Editing a minibinder against a DUF5655 domain-containing protein

The target is a DUF5655 domain-containing protein.

Target sequence: MAVAQGIAEFFDGDETGARIAEAVRAAIAAAGAAEMRISKSQIGFRRGRAFAQVWRPGRYVRSDVPAVLTIELPYRLDSPRFKEVAHPATAHWTHHLELREPGQVDDEVRGWLAEAYENAG

Starting binder: EEFNVEEFAKKVYSFFSLINVFQFLVDNGLVSKKDVKEFKKLVKKYSKKYPDQINEEEVEELVEEFEEEIE

The structures here are computed rather than measured, so every effect on binding is a prediction.

The first design carries F3Q, F16A and Q53K, and its predicted affinity is far lower than that of its parent, the starting binder. Phe16, on the binder's second helix, rests against target Trp55, Pro57, Val61 and Val68; alanine reaches only Trp55 and Val61. The other edits change few contacts, so poorer filling of this hydrophobic patch is the likeliest cause.

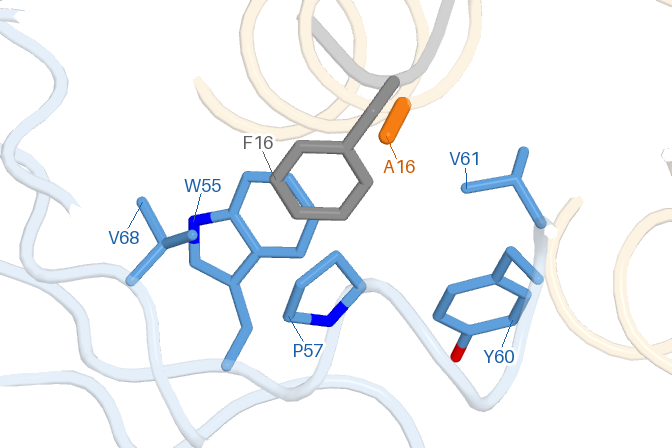
F16A near target Trp55, Pro57, Val61 and Val68, with the old side chain gray, the new one orange and target residues blue. Here and below, any dashes link polar atoms that lie close in one sampled model; the text follows the consensus of the predictions, so the two can differ.

With K11H, V12R and Q23Y, predicted affinity is about the same, and the parent stays. Binder Tyr23 trades a hydrogen bond to target Ser41 for packing against Gln42 and Gln53, while positions 11 and 12 remain peripheral. Gains and losses may cancel.

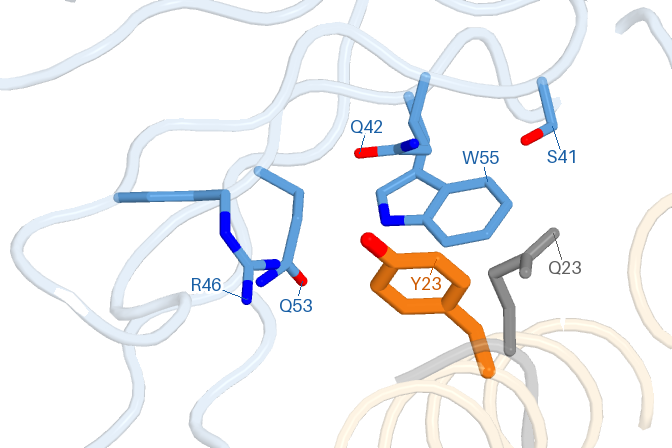
Q23Y beside target Ser41, Gln42, Gln53 and Trp55.

Combining F16L, L25R and N55E makes the modelled interaction weaker. Binder Leu16 keeps target Trp55 and adds Tyr60 but leaves the rest of the patch. Binder Arg25 gives up target Pro88, and binder Glu55 loses a hydrogen bond to the backbone of target Arg59. Any of these losses could matter.

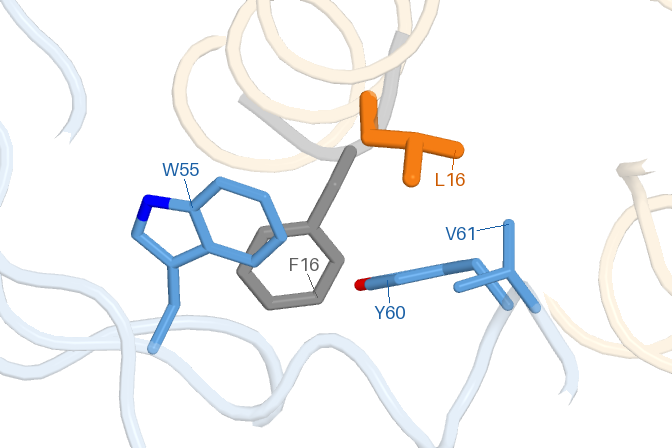
F16L near target Trp55, Tyr60 and Val61, with the old binder laid onto the new pose.

F24M with L25Q has a strongly negative predicted effect. On the second helix, Met24 still meets target Glu72 but leaves His92 for Ala50, Ala52 and Gln53, while binder Gln25 only grazes target Pro88. A flexible chain and a polar amide may cover this surface less well than a ring and a leucine.

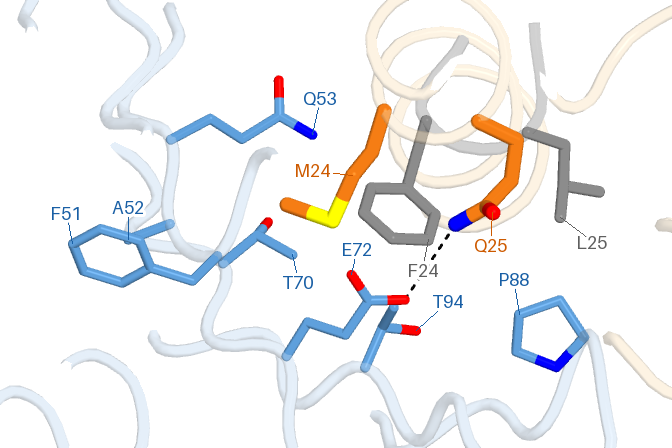
F24M and L25Q among target Ala52, Gln53, Glu72 and Pro88.

Predicted affinity is much lower with F16Y, F24Y and Y46F. Binder position 46 makes no lasting contact either way. Binder Tyr16 loses target Val68, whereas Tyr24 keeps its predecessor's partners and adds target Ala50. Burying hydroxyl groups may be costly, but the contacts hardly explain so large a drop.

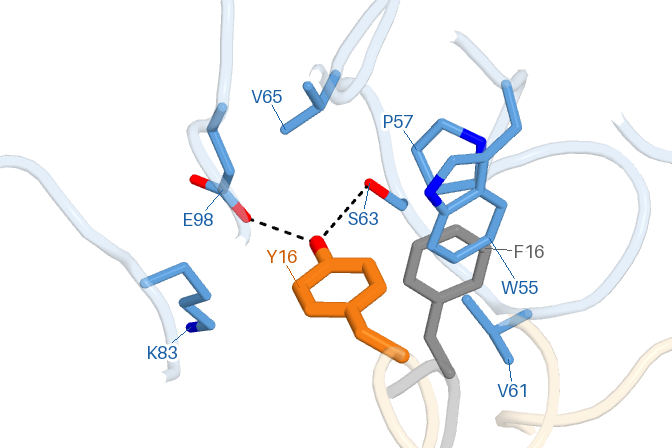
F16Y beside target Trp55, Pro57 and Val61.

The next design brings L30K, Q53M and L62F, and the modelled interaction gets far weaker. No reliable bound arrangement emerges, so the new contacts are unknown. In the parent, Leu62 on the fourth helix fits against target Ser41, Trp55 and Tyr60, where phenylalanine might be too bulky.

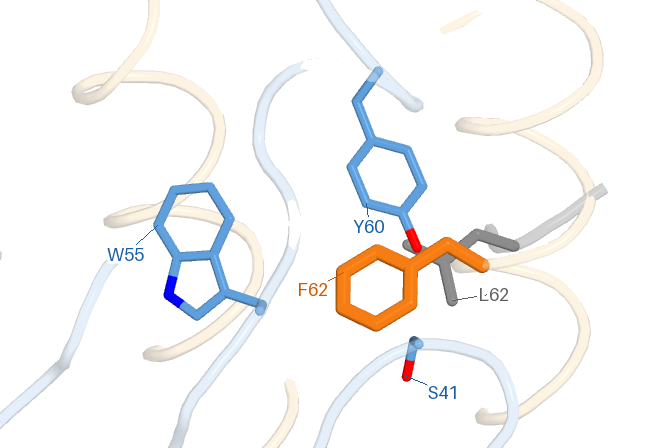
L62F with target Ser41, Trp55 and Tyr60.

For K11E, S17D and Q53F, the predicted effect is sharply negative, and again the binder cannot be placed with confidence. The parent's Ser17 hydrogen-bonds to target Glu84, which its Lys11 also brushes. Two new carboxylates near that acid could repel it, though this remains conjecture.

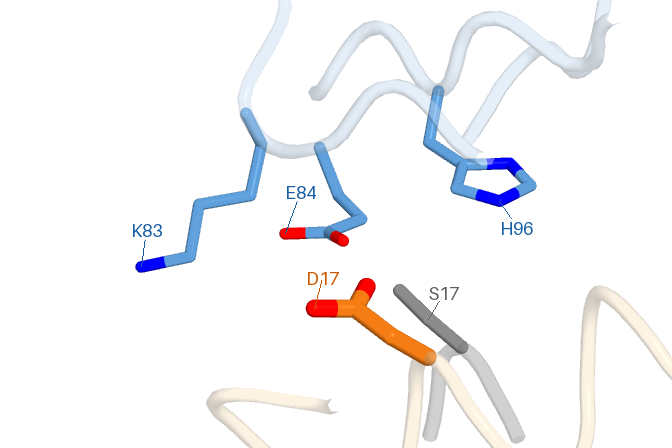
S17D near target Lys83, Glu84 and His96.

K11Q, Y13H and V21T give higher predicted affinity, and this design becomes the parent. Threonine is shaped like valine but has a hydroxyl, so binder Thr21 stays against target Pro88 while hydrogen-bonding to Thr94 and His96. Gln11, on the binder's first helix, bonds to the backbone of target His87, and binder His13 swaps packing on target Glu84 for an extra hydrogen bond. These polar matches probably help, though their shares cannot be separated.

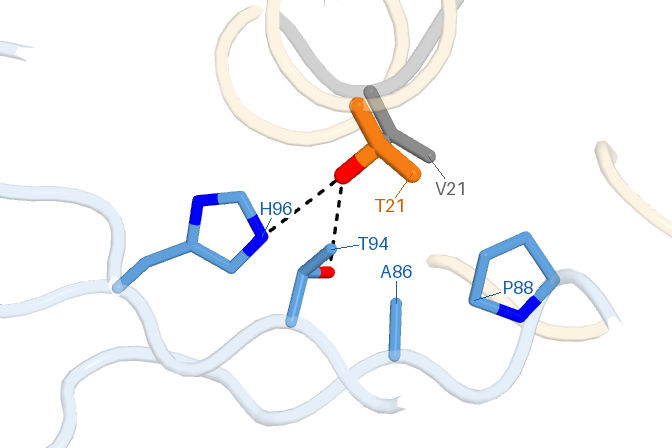
V21T among target Ala86, Pro88, Thr94 and His96.

Adding V12L and F24M to this parent lowers predicted affinity. Leu12, in a binder loop, adds contact with target Ala86, while binder Met24 exchanges target Thr94 for Ala52. Both designs containing Met24 have fallen back, which suggests that the site prefers a flat ring.

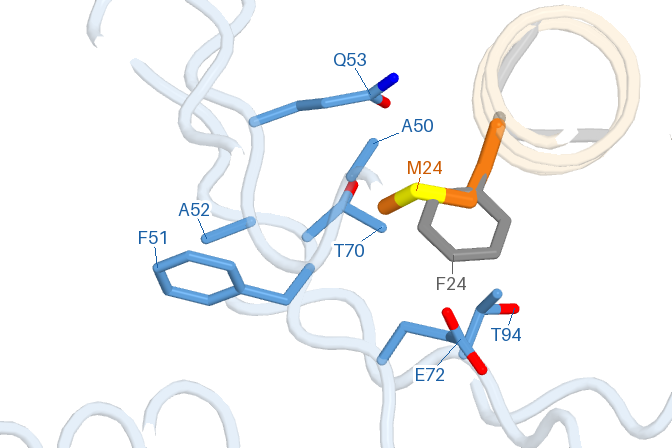
F24M beside target Ala50, Ala52, Glu72 and Thr94.

With F16K and N28D, the modelled interaction becomes much weaker. Binder Lys16 forms a salt bridge with target Glu98 but loses Tyr60 and Val68, and it brings a charge into the hydrophobic patch. Binder Asp28 keeps a hydrogen bond to the backbone of target Ala50 but sits near the similarly charged Glu72. Either charge could cost more than the salt bridge returns.

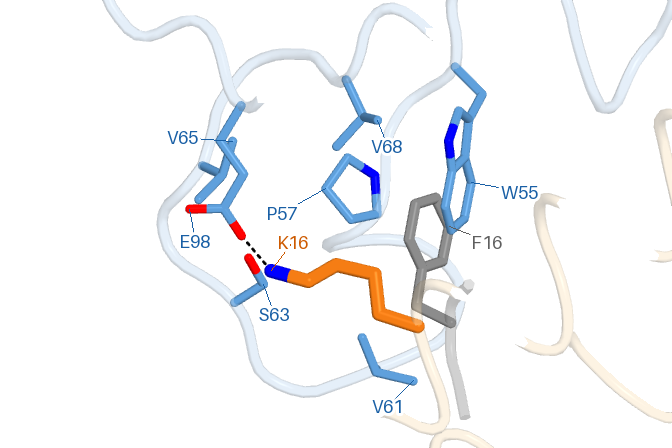
F16K near target Trp55, Val61, Val68 and Glu98.

The predicted effect of V12L with L62G is strongly negative. Binder Leu12 again reaches target Ala86. Lacking a side chain, binder Gly62 loses target Trp55 and scarcely meets Tyr60. Glycine also tends to destabilize helices, making it the likelier culprit.

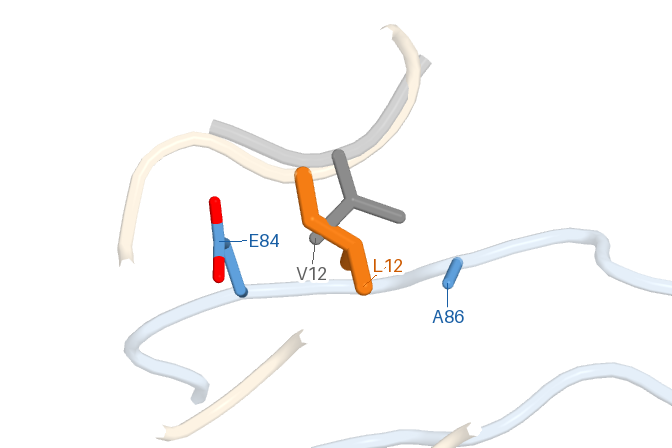
V12L beside target Glu84 and Ala86.

Pairing F16A with L62R weakens the modelled interaction. Binder Ala16 no longer reaches target Tyr60 or Val68. Binder Arg62 hydrogen-bonds to target Ser41 and Tyr60, but leaves Trp55 and approaches the positive Arg59. The new bonds apparently do not make up for the lost packing.

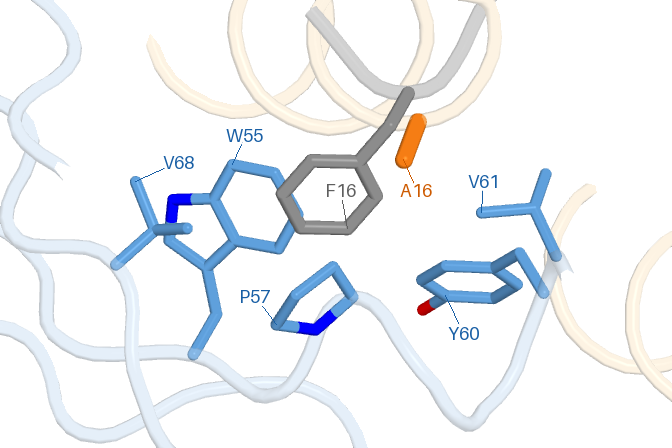
F16A among target Trp55, Pro57, Tyr60, Val61 and Val68.

Predicted affinity is lower with F8I and D27N. Binder Ile8 still lies against target Pro88, and binder Asn27 keeps the hydrogen bonds to target Gln42, Gln53 and Arg46. Some contacts shift elsewhere, but those at the edited positions do not explain the result.

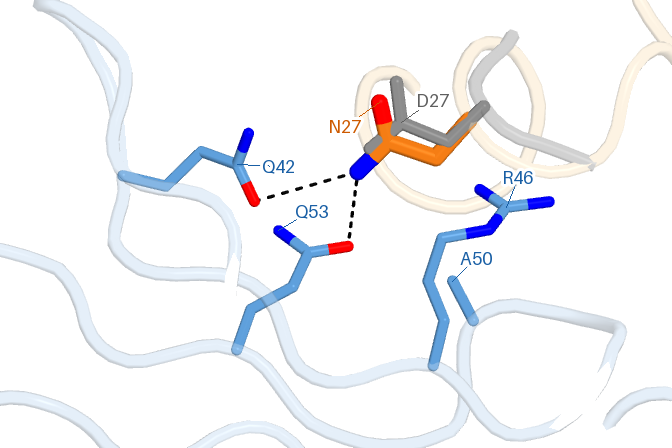
D27N near target Gln42, Arg46, Ala50 and Gln53.

F16L and N20A together make the modelled interaction stronger, and both are carried into a new parent. Binder Leu16 retains only target Pro57 and Val68, while binder Ile19 gains contact with target Trp55. Binder Ala20 touches Trp55 as asparagine did and adds a backbone hydrogen bond to target Gln53. Two smaller side chains may let the helix settle differently. Leu16 appeared earlier in a design that fared worse, so its value may depend on the accompanying edits.

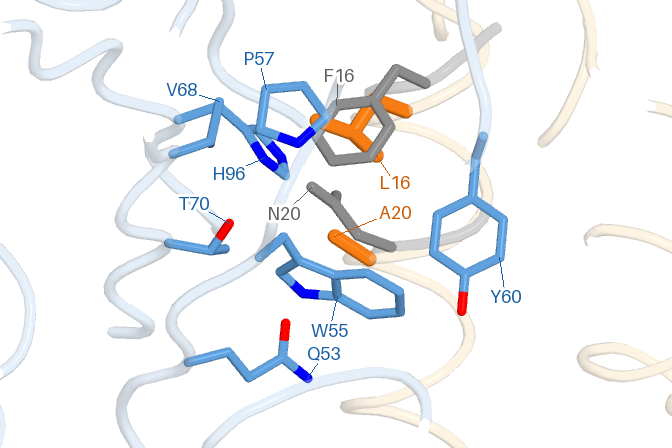
F16L and N20A with target Gln53, Trp55, Pro57 and Val68.

H13D, A20S and Q53E have a roughly neutral predicted effect and are not kept. Binder Ser20 hydrogen-bonds to target Gln53, Trp55 and Thr70. The binder's loop residues Asp13 and Glu53 preserve their backbone bonds, but Asp13 brings a negative charge near target Glu84, perhaps offsetting the serine's bonds.

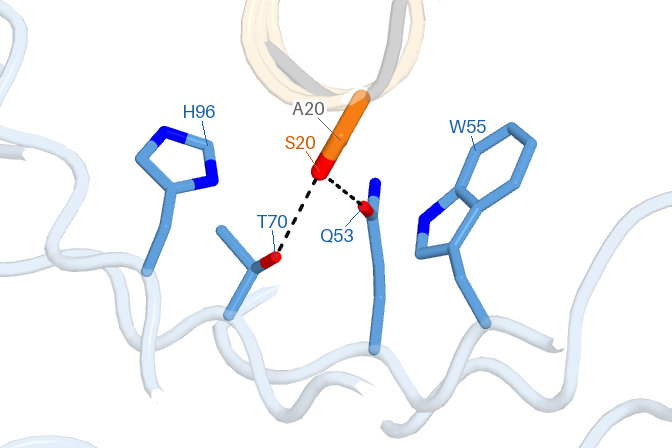
A20S beside target Gln53, Trp55 and Thr70.

With E61Q and L62D, predicted affinity is far lower. Binder Gln61 replaces a salt bridge to target Lys40 with a hydrogen bond. Binder Asp62 takes over that bridge and bonds to target Tyr60, but loses Trp55. A carboxylate is probably a poor substitute for leucine against these aromatic rings.

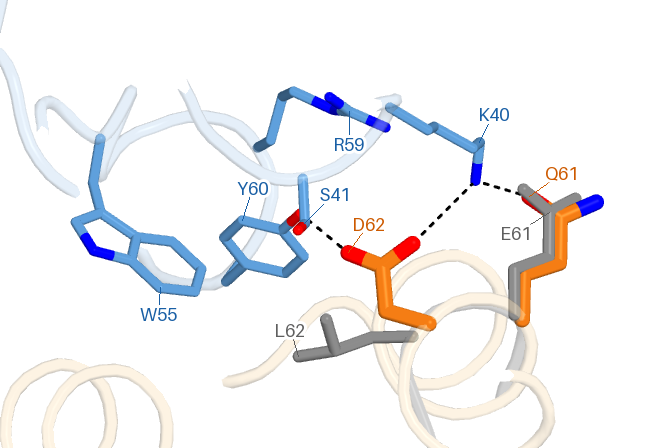
L62D and E61Q near target Lys40, Trp55 and Tyr60.

The best design overall carries K11Q, Y13H, F16L, N20A and V21T. Its predicted affinity is far higher than the starting binder's, and its interface is modelled with confidence.

Final binder: EEFNVEEFAKQVHSFLSLIATFQFLVDNGLVSKKDVKEFKKLVKKYSKKYPDQINEEEVEELVEEFEEEIE

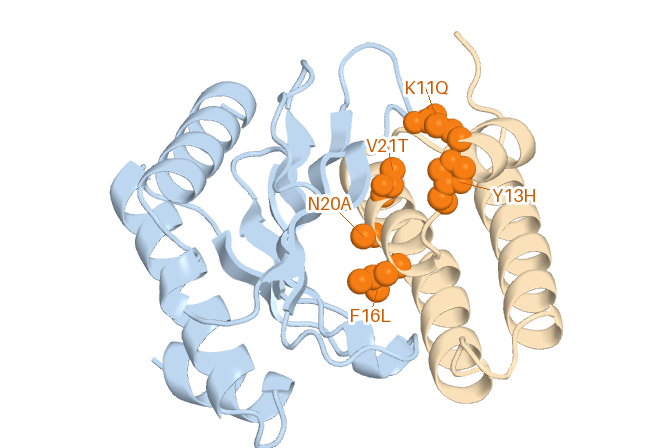
The final complex, with the target pale blue, the binder pale orange and side chains that differ from the start as orange spheres.

The predictions favor an interface carried by the binder's second helix and supported by its fourth. Nonpolar Leu16, Ile19 and Leu62 cover the target patch around Trp55, Pro57, Tyr60 and Val68, with Leu16 accompanied by a small alanine or serine at position 20. Phenylalanine is preferred at binder position 24, and leucine at 25. Neutral hydrogen-bonding groups appear to suit the more polar surface: binder Gln11 at target His87, binder Ser17 at target Glu84, and binder Thr21 at target Thr94 and His96.

The predictions disfavor alanine, tyrosine or lysine at binder position 16, methionine or tyrosine at 24, acids at 17 and 28 beside the target's glutamates, and glycine, phenylalanine or a charged residue at 62. Because every edit came with others, these preferences are inferred from combinations.